Side-chain edits in a minibinder for fumarase D

The target is fumarase D from Yersiniaceae, with the sequence: MVDEKAANQDDVHAVIGYAVALLLEAERPVHLHEIAALLKHEAEKASNEVFKHNCLNALRLIAEKMN

The starting binder is a 94-residue minibinder: SLKKALDKAIKLLKDLDEELGEEMEEELEELYEKFKNNLLFVYFIGGLKFILELDSDIKDEEKKIKKKKLIKKIFKRFKKLLKKLEDDDEENNN

Predicted starting complex, target first:
């Protein structure tokens, strides 16, 4: 019953939520371009390929919503 | 689904600290009923689950305490953010 595409979406939502949590911890505005900037930074620094892949997919999702 | 992610996050919270998990469960379920269609809430639940799953087999008590403090801080600030958004709506309704 579980859709594989839904599971991949959960991973993308998870890294977006992580960026939100980091912004909240830093008392920074939780806006889409702030989230995107943070995810870009995290993707550039990531040594974990799965995490990096999820960050890049999250950036694509956010870009679609911003346009 | 959001409900599955919420239930998993609550379970992981209770595994980390039973009292914290029970307290947050009540608050998270109330927020779910009000904000389940709010994109920010969906993202927050995903992020909470992610943080809880990260190093979920932590044995170091000092790292465990730091994770609990992080979760409490971000949840407190998230609740303030949601309350401010709700108050802005009421301001327009007179």
């Amino acid at each position: 019953m579980v859709d594989e595409k839904a599971a991949n979406q959960d991973d993308v939502h998870a890294v977006i939520g992580y960026a939100v949590a980091l912004l909240l911890e830093a008392e920074r505005p939780v806006h889409l371009h702030e989230i995107a900037a943070l995810l870009k930074h995290e993707a550039e620094k990531a040594s974990n390929e799965v995490f990096k892949h999820n960050c890049l997919n999250a950036l694509r999702l956010i870009a679609e919503k911003m346009n | 689904s959001l409900k599955k992610a919420l239930d998993k996050a609550i379970k992981l919270l209770k595994d980390l600290d039973e009292e914290l998990g029970e307290e947050m469960e009540e608050e998270l379920e109330e927020l779910y009923e009000k904000f389940k269609n709010n994109l920010l809430f969906v993202y927050f639940i995903g992020g909470l689950k992610f943080i809880l799953e990260l190093d979920s087999d932590i044995k170091d008590e000092e790292k465990k305490i730091k994770k609990k403090k992080l979760i409490k801080k971000i949840f407190k600030r998230f609740k303030k953010l949601l309350k401010k958004l709700e108050d802005d709506d009421e301001e327009n309704n007179n």

The site on the target is mostly helical. Ala14, Ile16, Tyr18, Val20, Ala21 and Leu24 form a largely nonpolar surface, with Val30 and Leu32 nearby. The site also includes His13, the acidic Asp10, Glu25 and Glu27, and the basic Lys65. The binder meets this surface with its third and fourth helices.

All structures here are predicted by computer, and every outcome is calculated from their interfaces, not measured. Each step makes one edit to the running best, which at first is the starting binder.

Step 1 puts phenylalanine in place of Leu70, in the binder's fourth helix, and is predicted to boost binding greatly. Both side chains lie against target Glu25, so the new contacts arise elsewhere: binder Lys73 forms a salt bridge with Glu25, and binder Ile74 reaches target Leu24. The broad, rigid ring may settle this stretch of helix so that its neighbors meet the target better. Phe70 is carried forward.

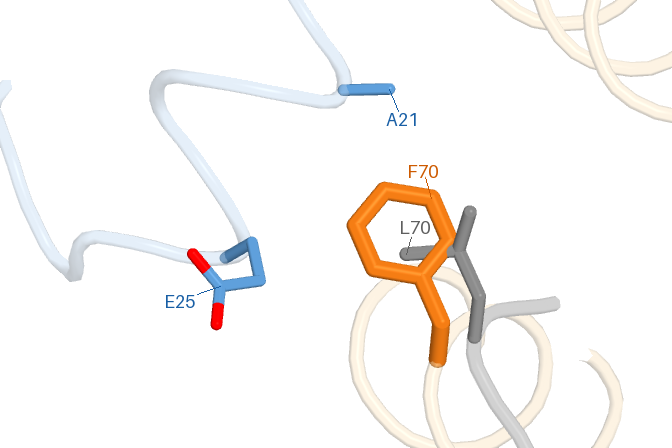
Phenylalanine in place of Leu70, with the old side chain in gray, the new one in orange, and target Ala21 and Glu25 in blue. Dashes in these pictures mark polar contacts in a single prediction; the text goes by what most predictions agree on, which may be fewer bonds.

Step 2, lysine in place of Leu40 in the third helix, is predicted to bind far worse. Leucine rests against target Val20, whereas lysine lies along target Val30 and donates a hydrogen bond to its backbone. That bond probably cannot repay the cost of drawing a charged group out of water and into nonpolar surroundings. Leu40 stays.

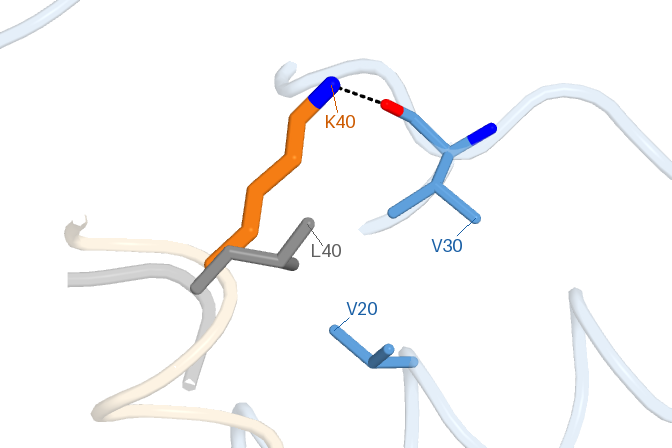
Lysine in place of Leu40, beside target Val20 and Val30.

With asparagine in place of Phe70, the design in step 3 is expected to be a much weaker binder. Asparagine still touches target Glu25, but the salt bridge from binder Lys73 to that glutamate disappears. A small polar side chain apparently cannot support the neighboring charge pair as the ring does, and the edit is dropped.

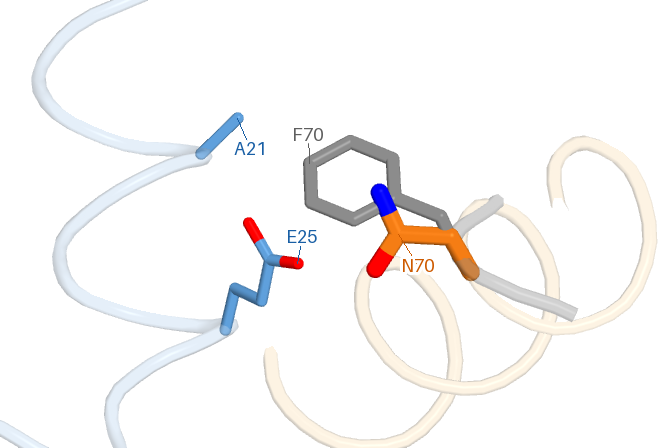
Asparagine in place of Phe70, near target Ala21 and Glu25.

Step 4 tries tyrosine in place of Gly46, in the third helix, and the predicted effect is positive. Glycine, having no side chain, only grazes target Ala14. Tyrosine extends across target Asp10 and His13 and forms a hydrogen bond with Asp10. The gain could come from the added surface, the hydrogen bond or both. Tyr46 joins the running best.

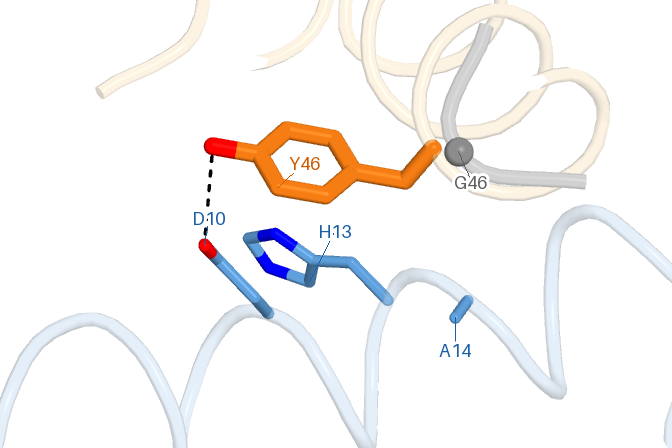
Tyrosine in place of Gly46, with target Asp10, His13 and Ala14.

In step 5, leucine in place of Phe70 is predicted to diminish binding. This restores the starting residue, which keeps its contact with target Glu25 while binder Lys73 again loses its salt bridge. The reversal suggests that the advantage of the ring persists with Tyr46 present. Phe70 is retained.

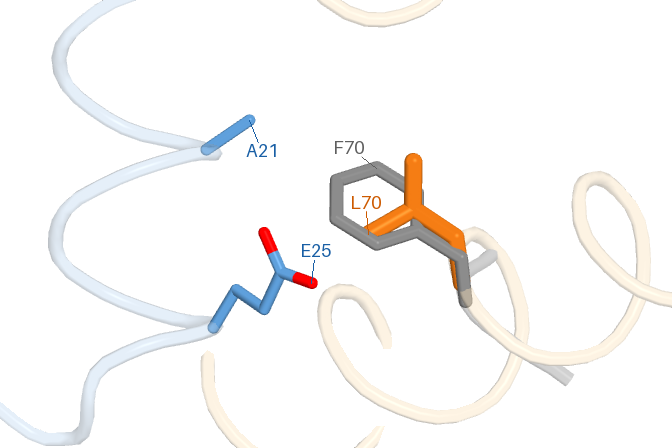
Leucine in place of Phe70, next to target Ala21 and Glu25.

Phenylalanine in place of Tyr46, in step 6, leaves predicted binding about the same. Removing the hydroxyl removes the hydrogen bond to target Asp10, but the ring still covers Asp10 and His13 and also meets Ala14. The benefit at this position therefore seems to owe more to the ring than to the hydrogen bond. The running best keeps tyrosine.

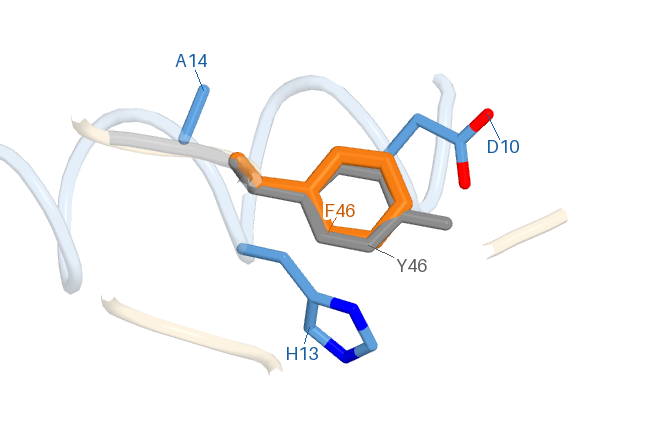
Phenylalanine in place of Tyr46, with target Asp10, His13 and Ala14.

Step 7 puts lysine in place of Phe50, in the third helix, and the result is predicted to bind worse. Phenylalanine nestles among target Ala14, Tyr18 and Phe51, of which lysine reaches only Ala14. A flexible chain with a charged tip is probably a poor substitute for a flat ring in this aromatic cluster. Phe50 stays.

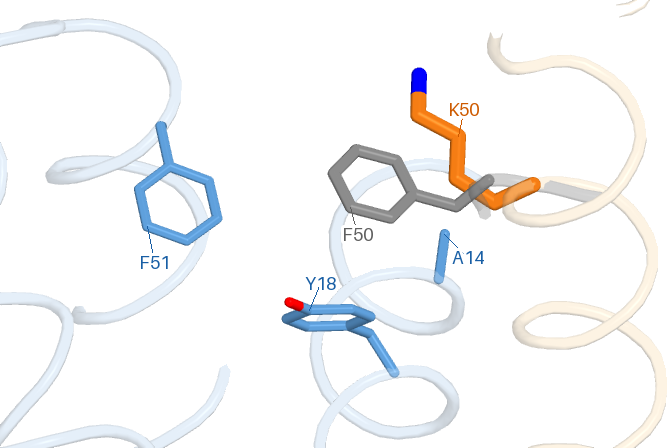
Lysine in place of Phe50, with target Ala14, Tyr18 and Phe51.

For step 8, methionine in place of Arg77 in the fourth helix, the predicted effect is neutral. Arginine donates hydrogen bonds to the backbone of target Leu24 and Glu25 and makes a salt bridge with target Glu27. Methionine gives these up but still lies against Leu24 and Glu27. Meanwhile, binder Phe70 reaches target Leu22, and binder Lys73 gains a hydrogen bond to the Glu25 backbone and a contact with Glu27. These neighbors may make up for the loss. Arg77 is kept.

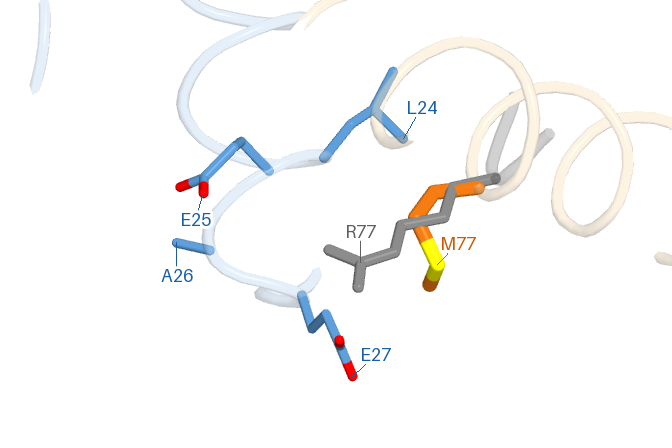
Methionine in place of Arg77, alongside target Leu24, Glu25, Ala26 and Glu27.

Step 9 introduces tryptophan in place of Tyr43, in the third helix, giving what is expected to be a stronger binder. Tryptophan preserves the tyrosine's contacts with target His13 and Ile16 and extends to target Leu32. Its larger, fused ring system plausibly fills nonpolar space that tyrosine leaves open. Trp43 is carried forward.

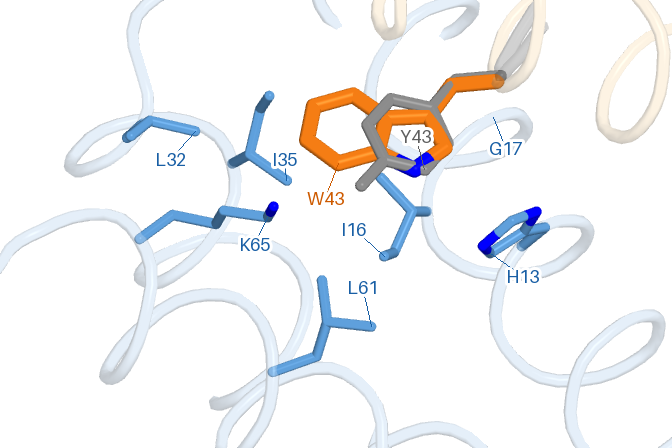
Tryptophan in place of Tyr43, among target residues including His13, Ile16, Leu32 and Lys65.

Glutamate in place of Asp88, in step 10, makes no appreciable difference to predicted binding. The position lies late in the fourth helix, where neither residue has lasting contact with the target, and the charge is unchanged. The edit is not kept.

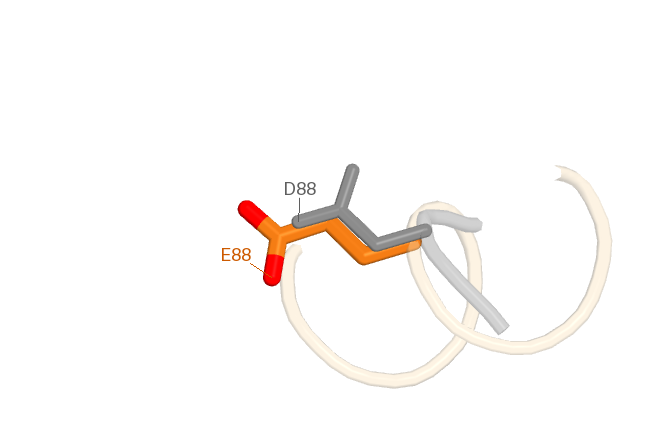
Glutamate in place of Asp88, with no target residue close enough to show.

In step 11, the design with arginine in place of Lys73 is predicted to bind about as well as the running best. Arginine maintains the salt bridge from the fourth helix to target Glu25, although it fits less closely against that residue, and binder Phe70 loses a contact with target Ala21. The positive charge seems to matter more than the shape that carries it. Lys73 remains.

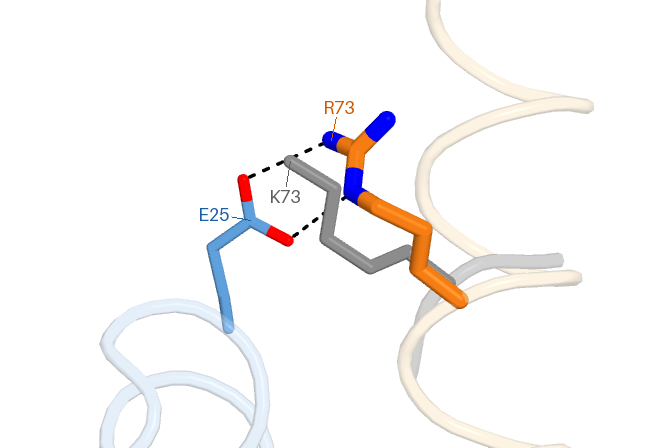
Arginine in place of Lys73, opposite target Glu25.

Step 12, isoleucine in place of Tyr46, is predicted to diminish binding. In the running best, tyrosine touches target Asp10, His13 and Ala14. The shorter, branched isoleucine keeps His13 and Ala14 but loses Asp10, hydrogen bond included. Since phenylalanine does without that bond at no evident cost, the likelier explanation is that isoleucine lacks the reach and flat face of a ring. Tyr46 stays.

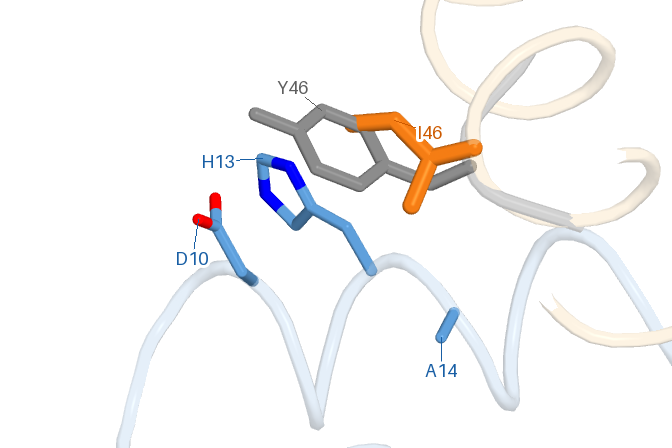
Isoleucine in place of Tyr46, near target Asp10, His13 and Ala14.

Step 13 puts isoleucine in place of Leu40, and predicted binding hardly changes. The contact with target Val20 is lost, and isoleucine only brushes target Val30. This helps to interpret step 2: both edits give up Val20, so the large penalty for lysine probably comes from its charge. The running best retains leucine.

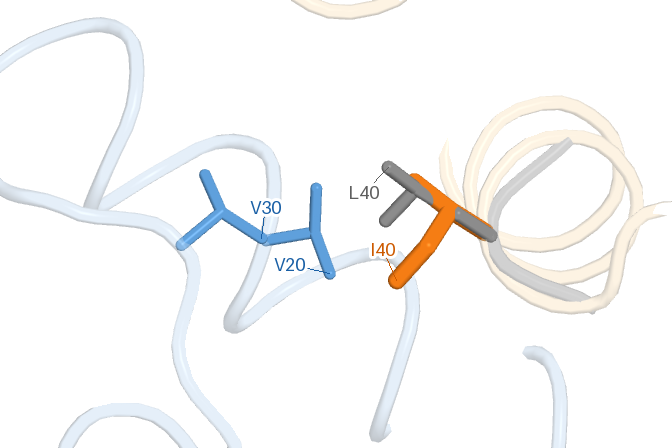
Isoleucine in place of Leu40, beside target Val20 and Val30.

With glycine in place of Phe44, in the third helix, step 14 has a negative predicted effect. The ring leans on target Leu24, whereas glycine makes no persistent contact, and binder Phe70 also loses touch with target Ala21. Removing the side chain probably leaves a gap, and the flexibility of glycine may loosen the helix as well. Phe44 is kept.

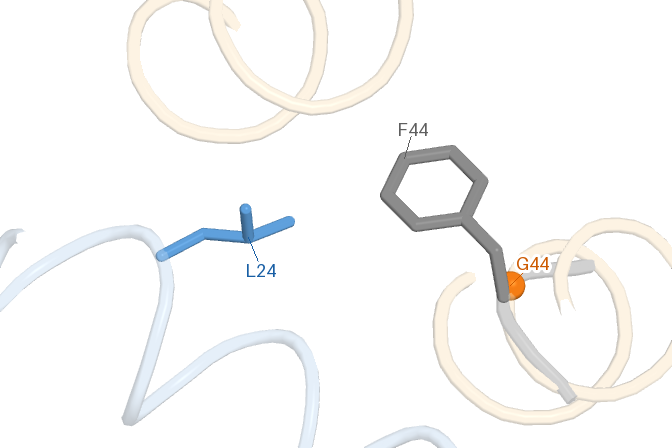
Glycine in place of Phe44, with target Leu24.

Step 15 tries glutamate in place of Leu39, in the third helix, and is predicted to boost binding. Leucine lies along target Lys65 but offers nothing to its charge. Glutamate keeps the contact and adds a salt bridge, while binder Trp43 gains contacts with target Ile62 and Lys65. The charge pair may help both directly and by seating the tryptophan more snugly. Glu39 enters the running best.

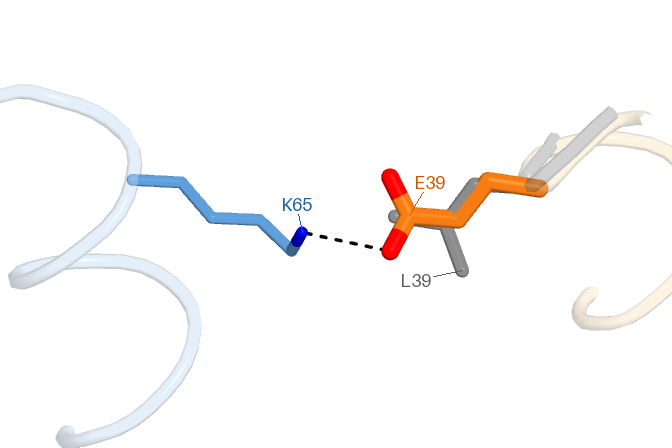
Glutamate in place of Leu39, opposite target Lys65.

Alanine in place of Ser56, in step 16, is predicted to leave binding essentially as it is. This residue sits in a binder loop and does not engage the target steadily with or without its hydroxyl. Serine stays.

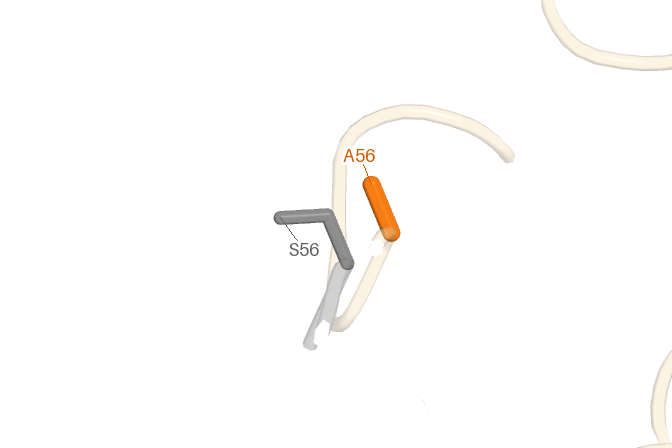
Alanine in place of Ser56, with no target residue near enough to draw.

In step 17, asparagine in place of Glu39 yields a design expected to be a weaker binder. Shorter and uncharged, asparagine makes no salt bridge and scarcely reaches target Lys65, and binder Trp43 loses its contact with target Ile62. Polarity alone thus appears insufficient without the charge and length of glutamate. Glu39 is retained.

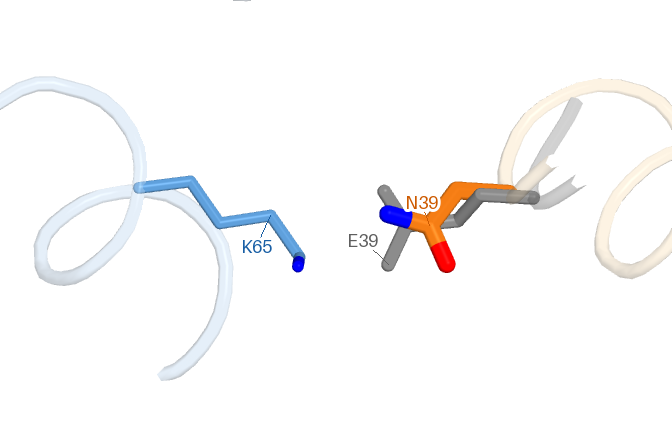
Asparagine in place of Glu39, near target Lys65.

Step 18 puts glutamine in place of Phe44, and the design is predicted to bind worse. Firm contact with target Leu24 gives way to glancing contacts with target Gly17, Val20, Ala21 and Leu24, and binder Trp43 no longer meets target Leu32. Glutamine suits a helix well, so this result and the glycine result together point to a need for nonpolar bulk. Phe44 stays.

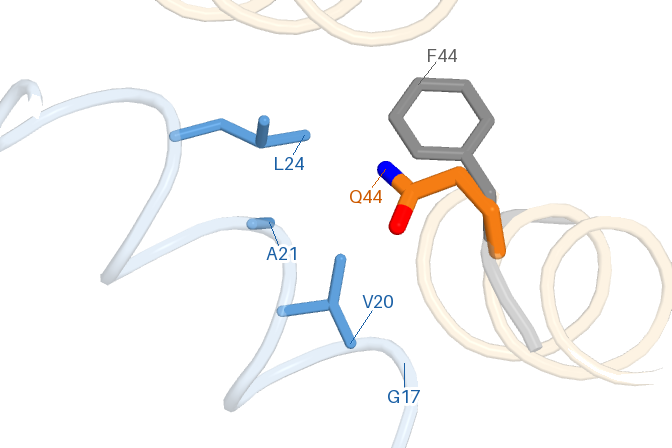
Glutamine in place of Phe44, with target Gly17, Val20, Ala21 and Leu24.

For alanine in place of Glu91, in step 19, the predicted effect is negligible. Neither side chain holds a contact with the target from this spot near the end of the fourth helix, so the charge presumably contributes little to the interface. The edit is set aside.

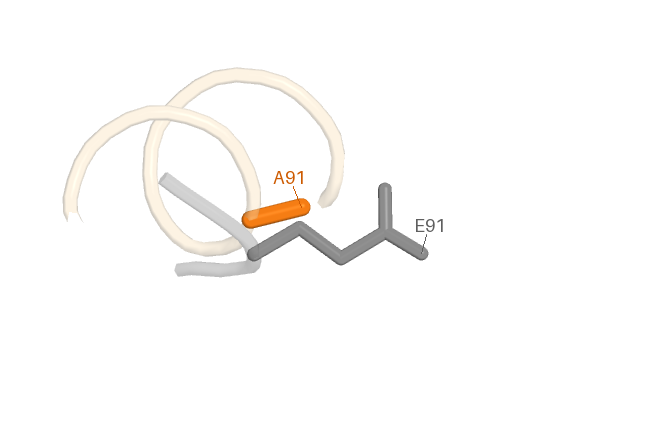
Alanine in place of Glu91, with no target residue within drawing range.

The best design overall is the one reached in step 15. It differs from the start by Glu39, Trp43, Tyr46 and Phe70, is predicted to bind far better, and has a confidently modelled interface.

Its sequence is: SLKKALDKAIKLLKDLDEELGEEMEEELEELYEKFKNNELFVWFIYGLKFILELDSDIKDEEKKIKKKKFIKKIFKRFKKLLKKLEDDDEENNN

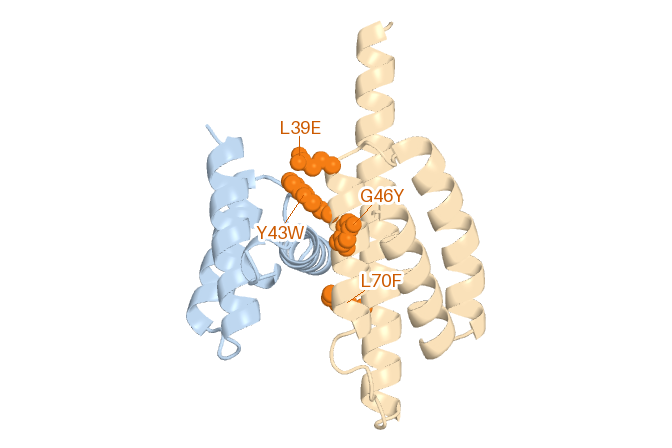
The whole final complex, with the target in pale blue, the binder in pale orange, and the side chains that differ from the start as orange spheres.

Against this target, the predictions favor a binder with an aromatic face and complementary charges beside it. On the third helix, they favor tryptophan at position 43, reaching target His13, Ile16, Leu32, Ile62 and Lys65; phenylalanine at 44, against target Leu24; tyrosine or phenylalanine at 46, over target Asp10, His13 and Ala14; and phenylalanine at 50, beside target Tyr18 and Phe51. Position 40 accepts either leucine or isoleucine, and position 39 does best with glutamate paired to target Lys65.

On the fourth helix, the predictions favor phenylalanine at 70, with lysine or arginine at 73 bridging to target Glu25. Position 77 tolerates methionine as well as arginine. Binder Ile51, Ile74, Phe78 and Leu81 complete the modelled nonpolar surface, though no step tests them. The edits to avoid are lysine at 40 or 50, a short neutral amide at 39, and the exchange of the rings at 44, 46 or 70 for smaller or polar nonaromatic side chains. The edits away from the interface, at 56, 88 and 91, bring no predicted gain.